The target was a bacterial putative addiction module antidote protein.

Target sequence: MLETRTWDAADHLASPDDIAEYLSEALKDGDPGYFEHALGVVARAEGMSSVAASTGLNRENLYRTLSDDSNPRFQTVVKILDSLGLAFDVKPVADSVQTVAH

Starting minibinder: MKKKRLIKKEVYVKSPIERMAQFLKEIYKIAKSYKGYKANIKYIESKDGNTLIAIIDLVSKDGKEEEVELQLIRKKIKQ

Folding the sequences together gives this model.
């Protein structure tokens, strides 16, 4: 049997740049529920108590907000991102790239 | 025939974080596809770091249990 060890995505999110990249990928062509799930992974990586303190949310509300299918208010998502040193940046959708045969 | 063409086609090389995020997103989609089951996802990694294994434990409301194991074998990028 192959020897294995437990793996958690949170252990691989070491820097604000890593976190931003992870969350940005979660938004691409994705289910909004997956973004909420991904935000929960990031909050675990930073520490739920730390995020709660920074946002002013109590831990029960933070846990519920970050559970799957919670559908949190947008202002709550913004507070959580701000606590992580992140913000949304709204940009126009780029034109599609056309494949060129030659 | 006249066509408007966008000439530039860049080979997009995903970072390790982007690759991880894409894989986790696909596993999440698979787990949610099992209608009538509550899915619990955990991950284990081979000792050599080349294989990530997603284990999806499924429990129906009547207590039926299933387990799905999915392997991703990492392809190392030559330098």
């Amino acid at each position: 049997m192959l020897e294995t060890r437990t793996w958690d995505a949170a252990d691989h999110l070491a820097s604000p740049d890593d976190i931003a990249e992870y969350l940005s990928e979660a938004l691409k062509d994705g289910d909004p529920g997956y973004f909420e799930h991904a935000l929960g992974v990031v909050a675990r990586a930073e520490g739920m108590s730390s995020v709660a303190a920074s946002t002013g949310l109590n831990r029960e509300n933070l846990y519920r907000t970050l559970s799957d299918d919670s559908n949190p208010r947008f202002q709550t998502v913004v507070k959580i991102l701000d606590s992580l040193g992140l913000a949304f940046d709204v940009k126009p959708v780029a034109d599609s790239v056309q494949t060129v045969a030659h | 025939m006249k066509k408007k063409r966008l000439i530039k086609k860049e080979v997009y090389v995903k970072s390790p974080i982007e690759r991880m995020a894409q894989f986790l997103k696909e596993i999440y989609k698979i787990a949610k596809s099992y209608k009538g089951y509550k899915a619990n996802i955990k991950y284990i990694e081979s000792k050599d770091g080349n294989t990530l294994i997603a284990i999806i434990d499924l429990v129906s409301k009547d207590g039926k249990e299933e387990e799905v194991e999915l392997q991703l074998i990492r392809k190392k990028i030559k330098q």

Every structure and outcome here was computed rather than measured, with each effect judged from a predicted interface.

The first mutant carried the binder swap I17Y, and it underperformed the starting design in silico. I17, in the binder's first helix, had rested against the target's D18, E21 and Y22. With tyrosine there, the binder could not be placed reliably, so poor room for the larger ring was only a guess. The starting design remained the template, the best design so far.

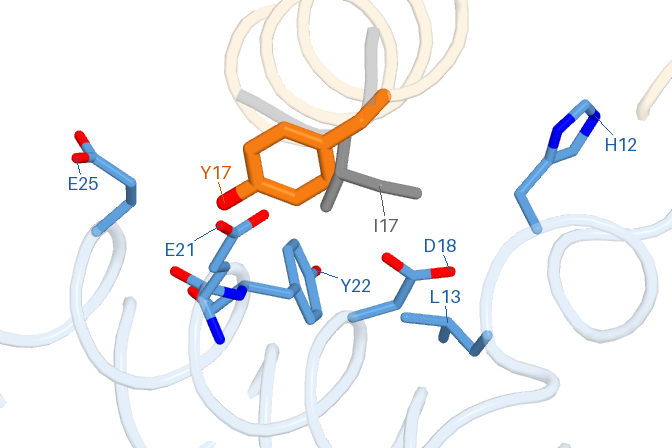
I17Y near target D18, E21 and Y22, with the old side chain in gray, the new one in orange and target residues in blue. In every panel, a dashed line is a polar contact in that particular model; the discussion ignores those that don't recur across predictions.

L24D and K29I, both in that helix, left predicted binding about the same. Position 24 gave up the target's W7 but formed hydrogen bonds to its Y22, Y34 and H37, which may have offset the lost hydrophobic contact. Binder K29 had only grazed target D29, and isoleucine found no lasting partner. Neither swap was kept.

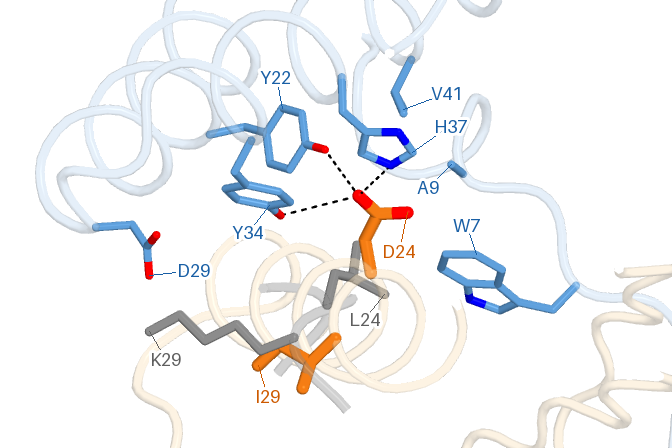
L24D and K29I with target W7, Y22, D29, Y34 and H37.

A mutant pairing I17N with K25R was expected to be a weaker binder. In the template, helix residue K25 formed salt bridges with target E25 and D29 and leaned on target Y34. The mutant's placement was too uncertain to read new contacts. Losing the hydrophobic isoleucine was a plausible cause, but the arginine could have contributed.

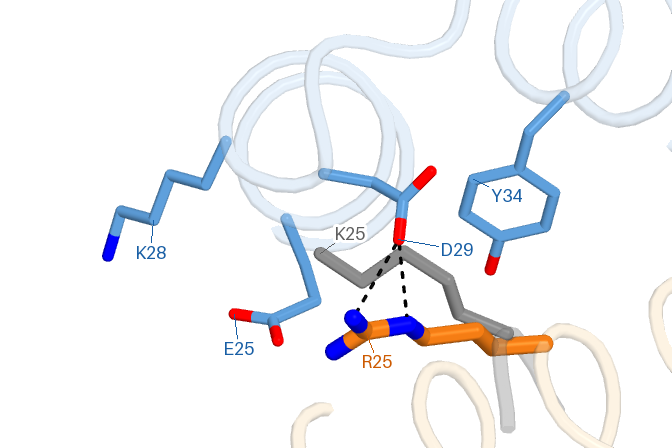
K25R beside target E25, K28, D29 and Y34.

K47E, in the loop after the binder's second strand, made little difference in silico and was set aside. A salt bridge with target E3 became a close encounter between negative charges, while backbone hydrogen bonds to target E3 and R5 survived. The backbone seemed to matter more here than the charge.

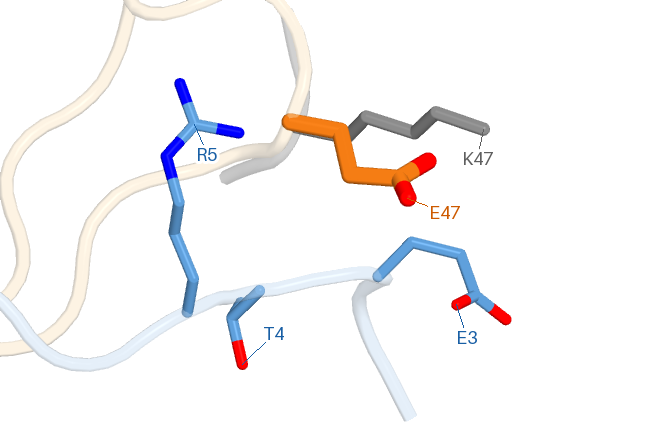
K47E next to target E3, T4 and R5.

With N40D and I44F in the second strand, the design outperformed the template in silico. Position 40 had no persistent target contact in either form. I44 had lain against target T4 and R5, and phenylalanine extended that contact to T6. The broad ring probably covered the target's strand better, although the swaps were not tested separately. This mutant became the template.

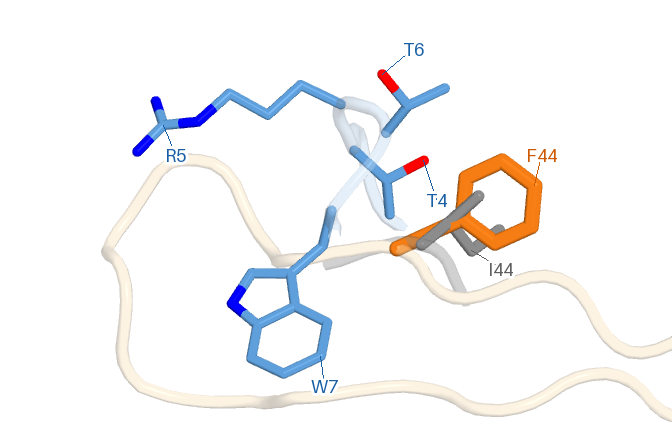
I44F alongside target T4, R5, T6 and W7.

Combining M20N, L24W, K32N and Y43E gave an expected weaker binder. In the helix, position 20 kept target W7 but lost H12 and Y22, position 24 moved from target W7 to H37, and position 32 lost a salt bridge to target D69. On the strand, E43 retained tyrosine's backbone bond and contact with target W7, which binder F23 now touched too. Thinner hydrophobic cover around that tryptophan may have hurt, but no single swap could be blamed.

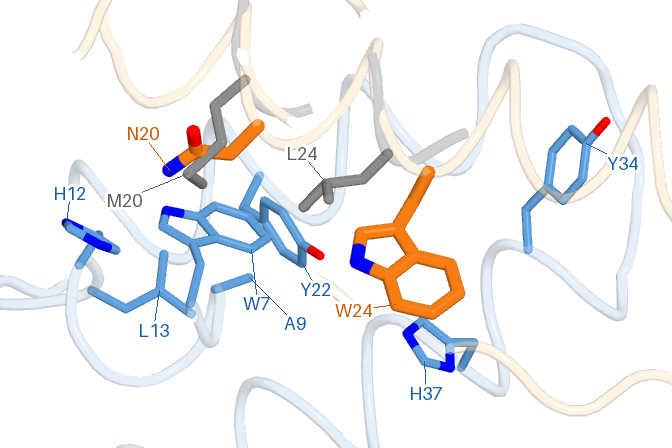
L24W and M20N among target W7, H12, Y22 and H37.

The helix swap A21S was expected to make a stronger binder. Alanine had touched target Y22 and E25; serine kept Y22 and added a backbone hydrogen bond with target Y34. Nearby, binder M20 reached target A9 and L13, and binder F23 met target W7. Binder E18 no longer sat close to the like-charged target E21, though binder K25 lost its bonds to target E25. The small polar residue apparently let the helix settle more favorably, and it joined the template.

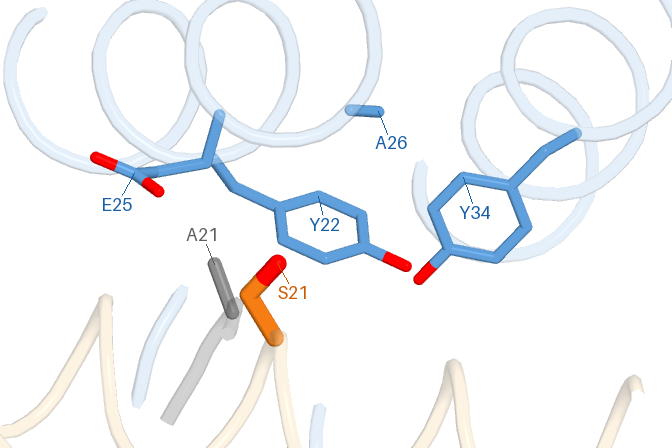
A21S with target Y22, E25, A26 and Y34.

Next came I17K with L24M, which underperformed in silico. Methionine preserved leucine's contacts with target W7, Y22 and V41. Lysine made salt bridges to target D18 and E21, but gave up isoleucine's snug fit against those residues and the target's H12 and Y22. Other helix contacts shifted too, yet the result fitted the idea that position 17 needed a compact hydrophobic group even beside acidic neighbors.

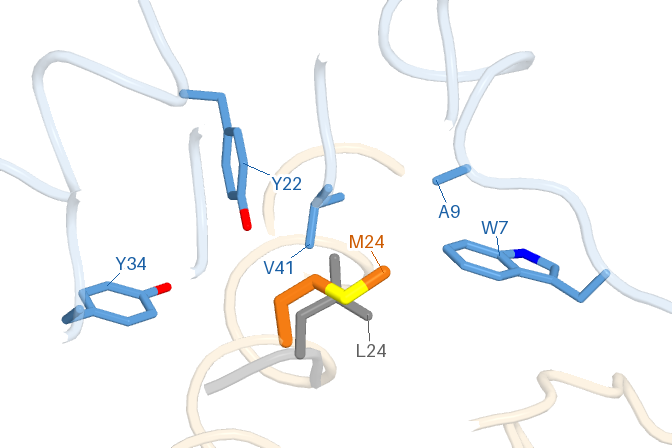
L24M facing target W7, Y22 and V41.

E18I performed on a par with the template in silico. It replaced a helix glutamate lying near the target's negative E25 with an isoleucine that rested against it. Removing the apparent repulsion brought no clear benefit, and the template stayed unchanged.

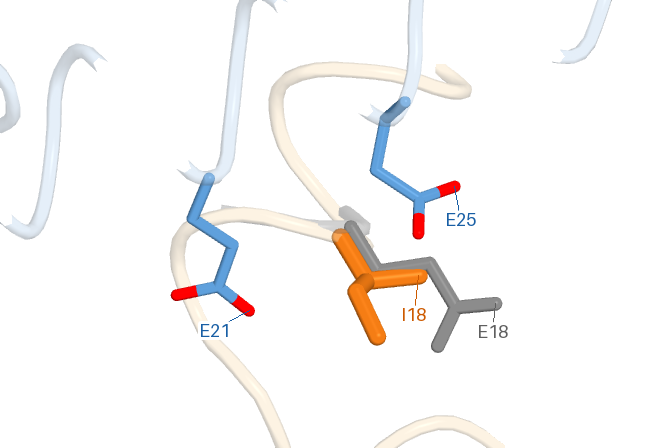
E18I near target E21 and E25.

F23M together with Y43K was expected to be a far weaker binder. Both original rings, one from the helix and one from the strand, had pressed against target W7. No dependable arrangement emerged for the mutant, perhaps because flexible chains could not replace the rings around that tryptophan or within the binder's own fold.

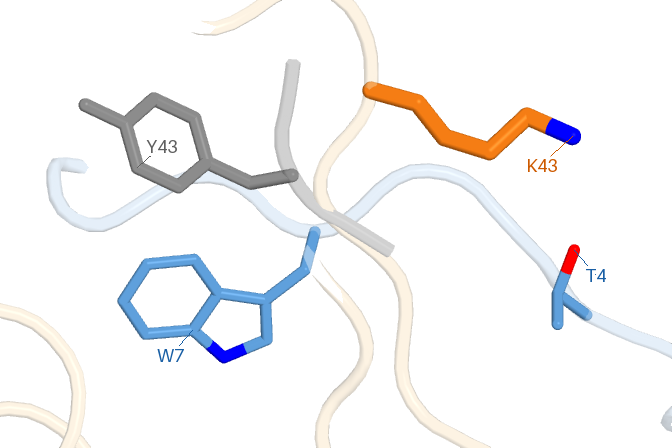
Y43K laid onto the template's pose, with target T4 and W7.

On its own, Y43I underperformed in silico. Isoleucine kept the backbone hydrogen bond and side-chain contact with target W7, but binder F23 and L24 both lost touch with that residue. This suggested that tyrosine helped hold the tryptophan where the helix could reach it.

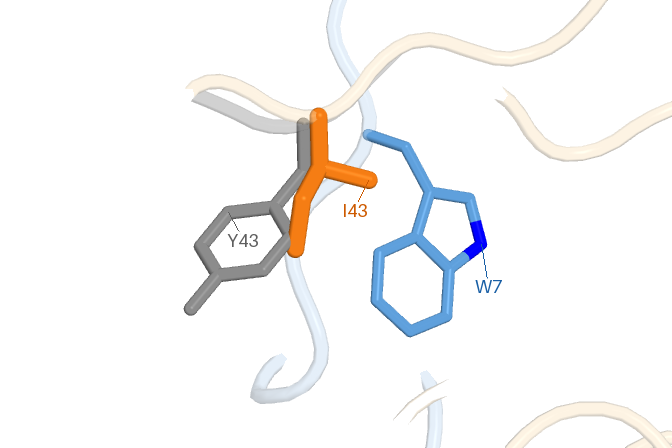
Y43I beside target W7.

Predicted binding was essentially unchanged by K29R, which was not carried forward. Arginine formed a salt bridge with target D29 where lysine had no regular partner. Such a bridge may be worth little at an interface's edge, where water competes for both charges.

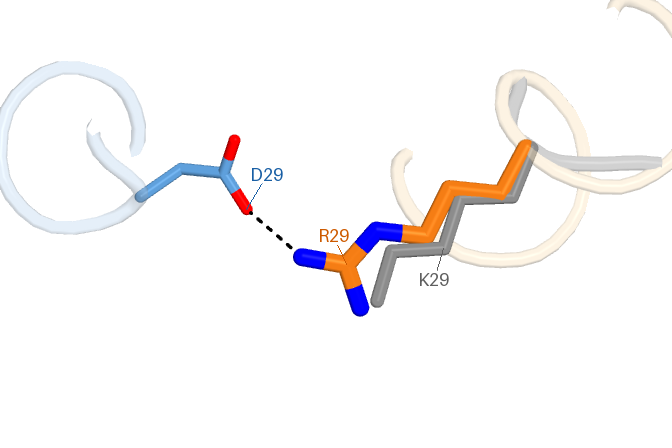
K29R and target D29.

A mutant with K9R, P16Y, E18I and Q22R outperformed the template in silico. Position 9, in the first strand, stayed out of the interface, while two previously idle helix positions joined it. Y16 formed hydrogen bonds to target W7 and H12 and lay against the histidine, and R22 made a salt bridge with target E25. I18 rested on target E21 and E25. Since E18I alone had been neutral, the new tyrosine and arginine contacts were likelier contributors, though neither was isolated. All four swaps entered the template.

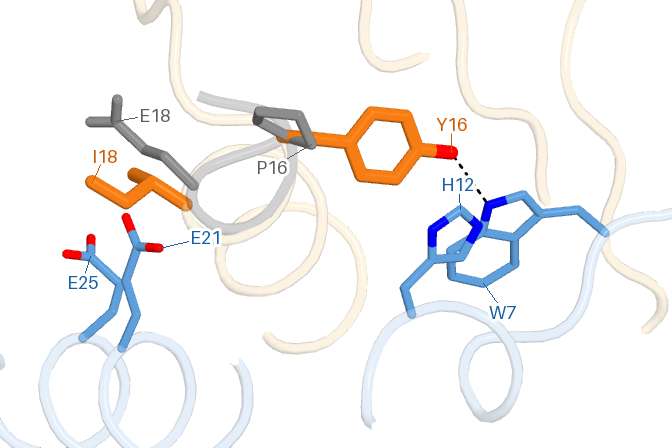
P16Y and E18I with target W7, H12, E21 and E25.

Y28H plus K47R yielded an expected weaker binder. Binder Y28 had spanned target Y34 and H37 from the helix, whereas the smaller histidine reached only Y34. Arginine gained a salt bridge to target E3 but lost target T4. Given the earlier tolerance of a charge reversal at 47, the smaller ring at 28 seemed the likelier cause.

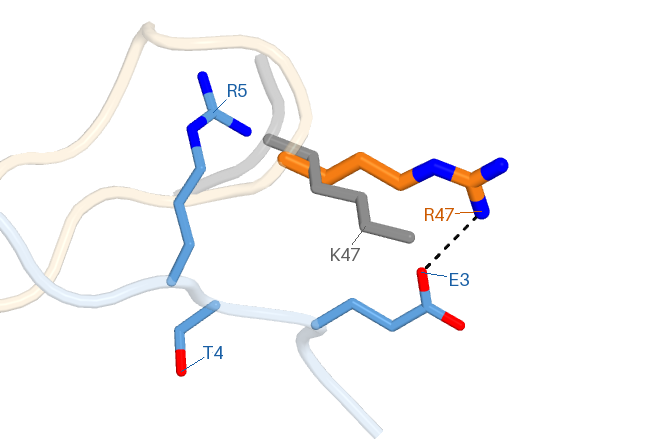
K47R by target E3, T4 and R5.

In the third strand, T51I underperformed in silico. Both threonine and isoleucine touched target L2, and the only contact lost was between binder K47 and target T4. The contacts did not really explain this result.

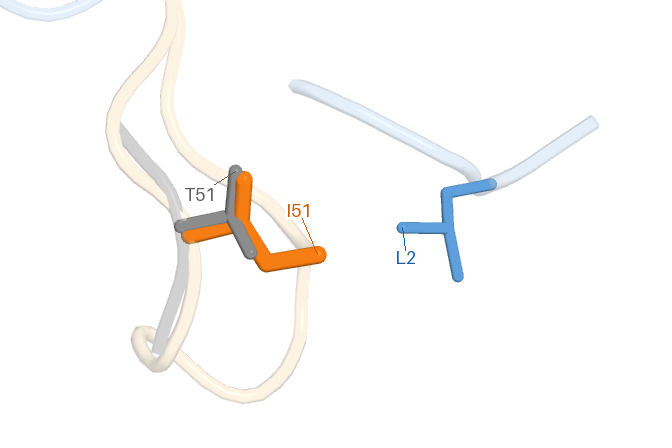
T51I next to target L2.

The mutant carrying F23D and L24I underperformed by a wide margin in silico. Isoleucine kept leucine's contacts with target W7 and Y22 and added Y34, but aspartate lost phenylalanine's hold on target W7. Putting a charge into this hydrophobic cluster was probably costly, although the branched isoleucine might also have strained the helix.

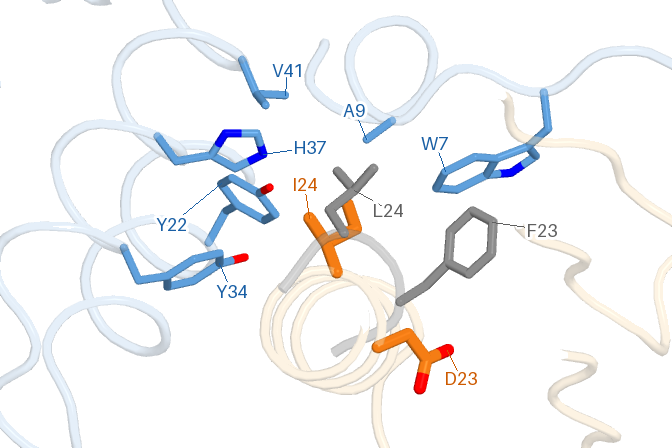
L24I and F23D among target W7, Y22 and Y34.

Together, S15N, Y28F, D40K and F44N were expected to make a much weaker binder. Loop position 15 lost its hydrogen bond to target E21, and position 44 kept target R5 while losing T4 and T6. F28 still met target Y34 and H37 and added G33, and position 40 remained uninvolved. The losses at 15 and 44 offered the most plausible explanation, though their shares could not be separated.

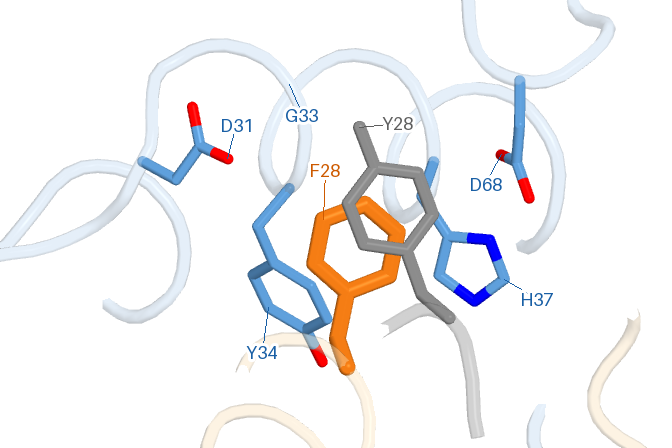
Y28F near target G33, Y34 and H37.

Another mutant combined M20I, F23Y, Y28L and E45Q, and it underperformed in silico. Isoleucine kept target W7 and H12 but missed A9 and L13, which methionine had reached, and leucine at 28 lost target H37. Y23 still touched target W7, while strand position 45 traded its salt bridge with target R5 for a hydrogen bond. Several modest losses may have added up.

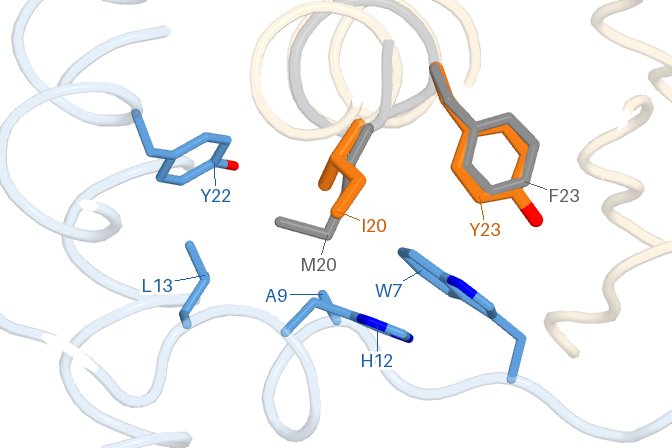
M20I and F23Y with target W7, A9, H12 and L13.

The helix swap R19F roughly matched the template in silico and was not adopted. A few contacts shifted elsewhere, but neither side chain consistently engaged the target, which probably explained the tolerance.

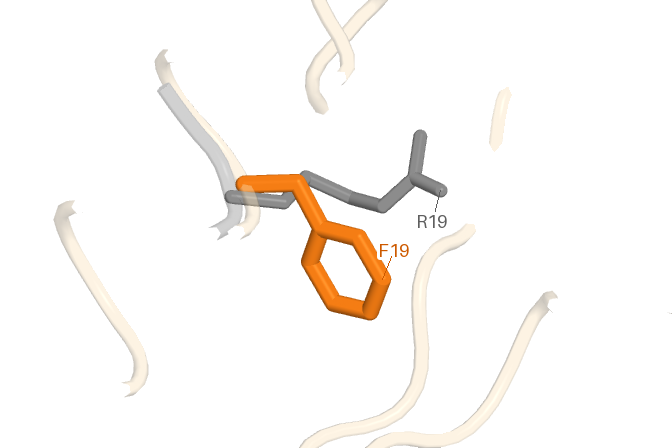
R19F, with no target residue close enough to be drawn.

The best design overall therefore carried K9R, P16Y, E18I, A21S, Q22R, N40D and I44F. Its interface was predicted with confidence, and it was expected to be a far stronger binder than the starting design.

Final sequence: MKKKRLIKREVYVKSYIIRMSRFLKEIYKIAKSYKGYKADIKYFESKDGNTLIAIIDLVSKDGKEEEVELQLIRKKIKQ

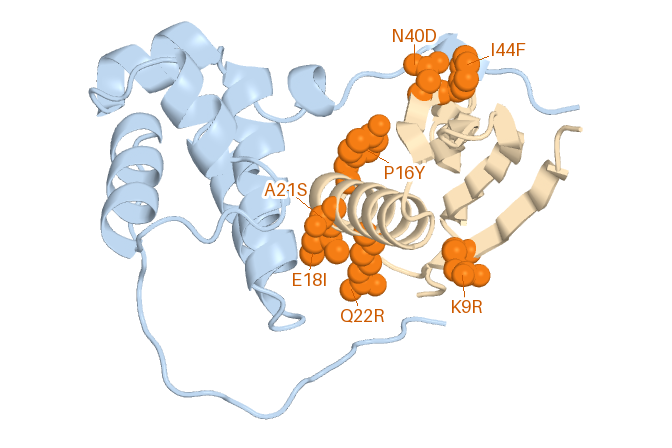
The whole final complex, with the target in pale blue, the binder in pale orange and side chains that differ from the start as orange spheres.

Above all, the predictions favored a hydrophobic enclosure for the target's W7, built from binder M20, F23, L24, Y43 and L52. The best design had a long side chain at 20 and aromatic rings at 23 and 43, while 24 seemed more forgiving. Alongside, binder positions 43, 45 and 47 paired backbone to backbone with target W7, R5 and E3, supported by a broad ring at 44 and a salt bridge from binder E45 to target R5.

Along the binder's helix, the predictions favored isoleucine at 17, serine at 21 and a ring at 28 large enough to span target Y34 and H37. Tyrosine at 16, isoleucine at 18 and arginine at 22 were favored as part of a group, with binder S15 and K25 supplying polar contacts to target E21 and D29. They argued against polar or bulky replacements at 17, isoleucine at 51 and especially stripping the rings from around target W7. Simply adding a salt bridge or removing a like-charge pairing brought no clear predicted gain.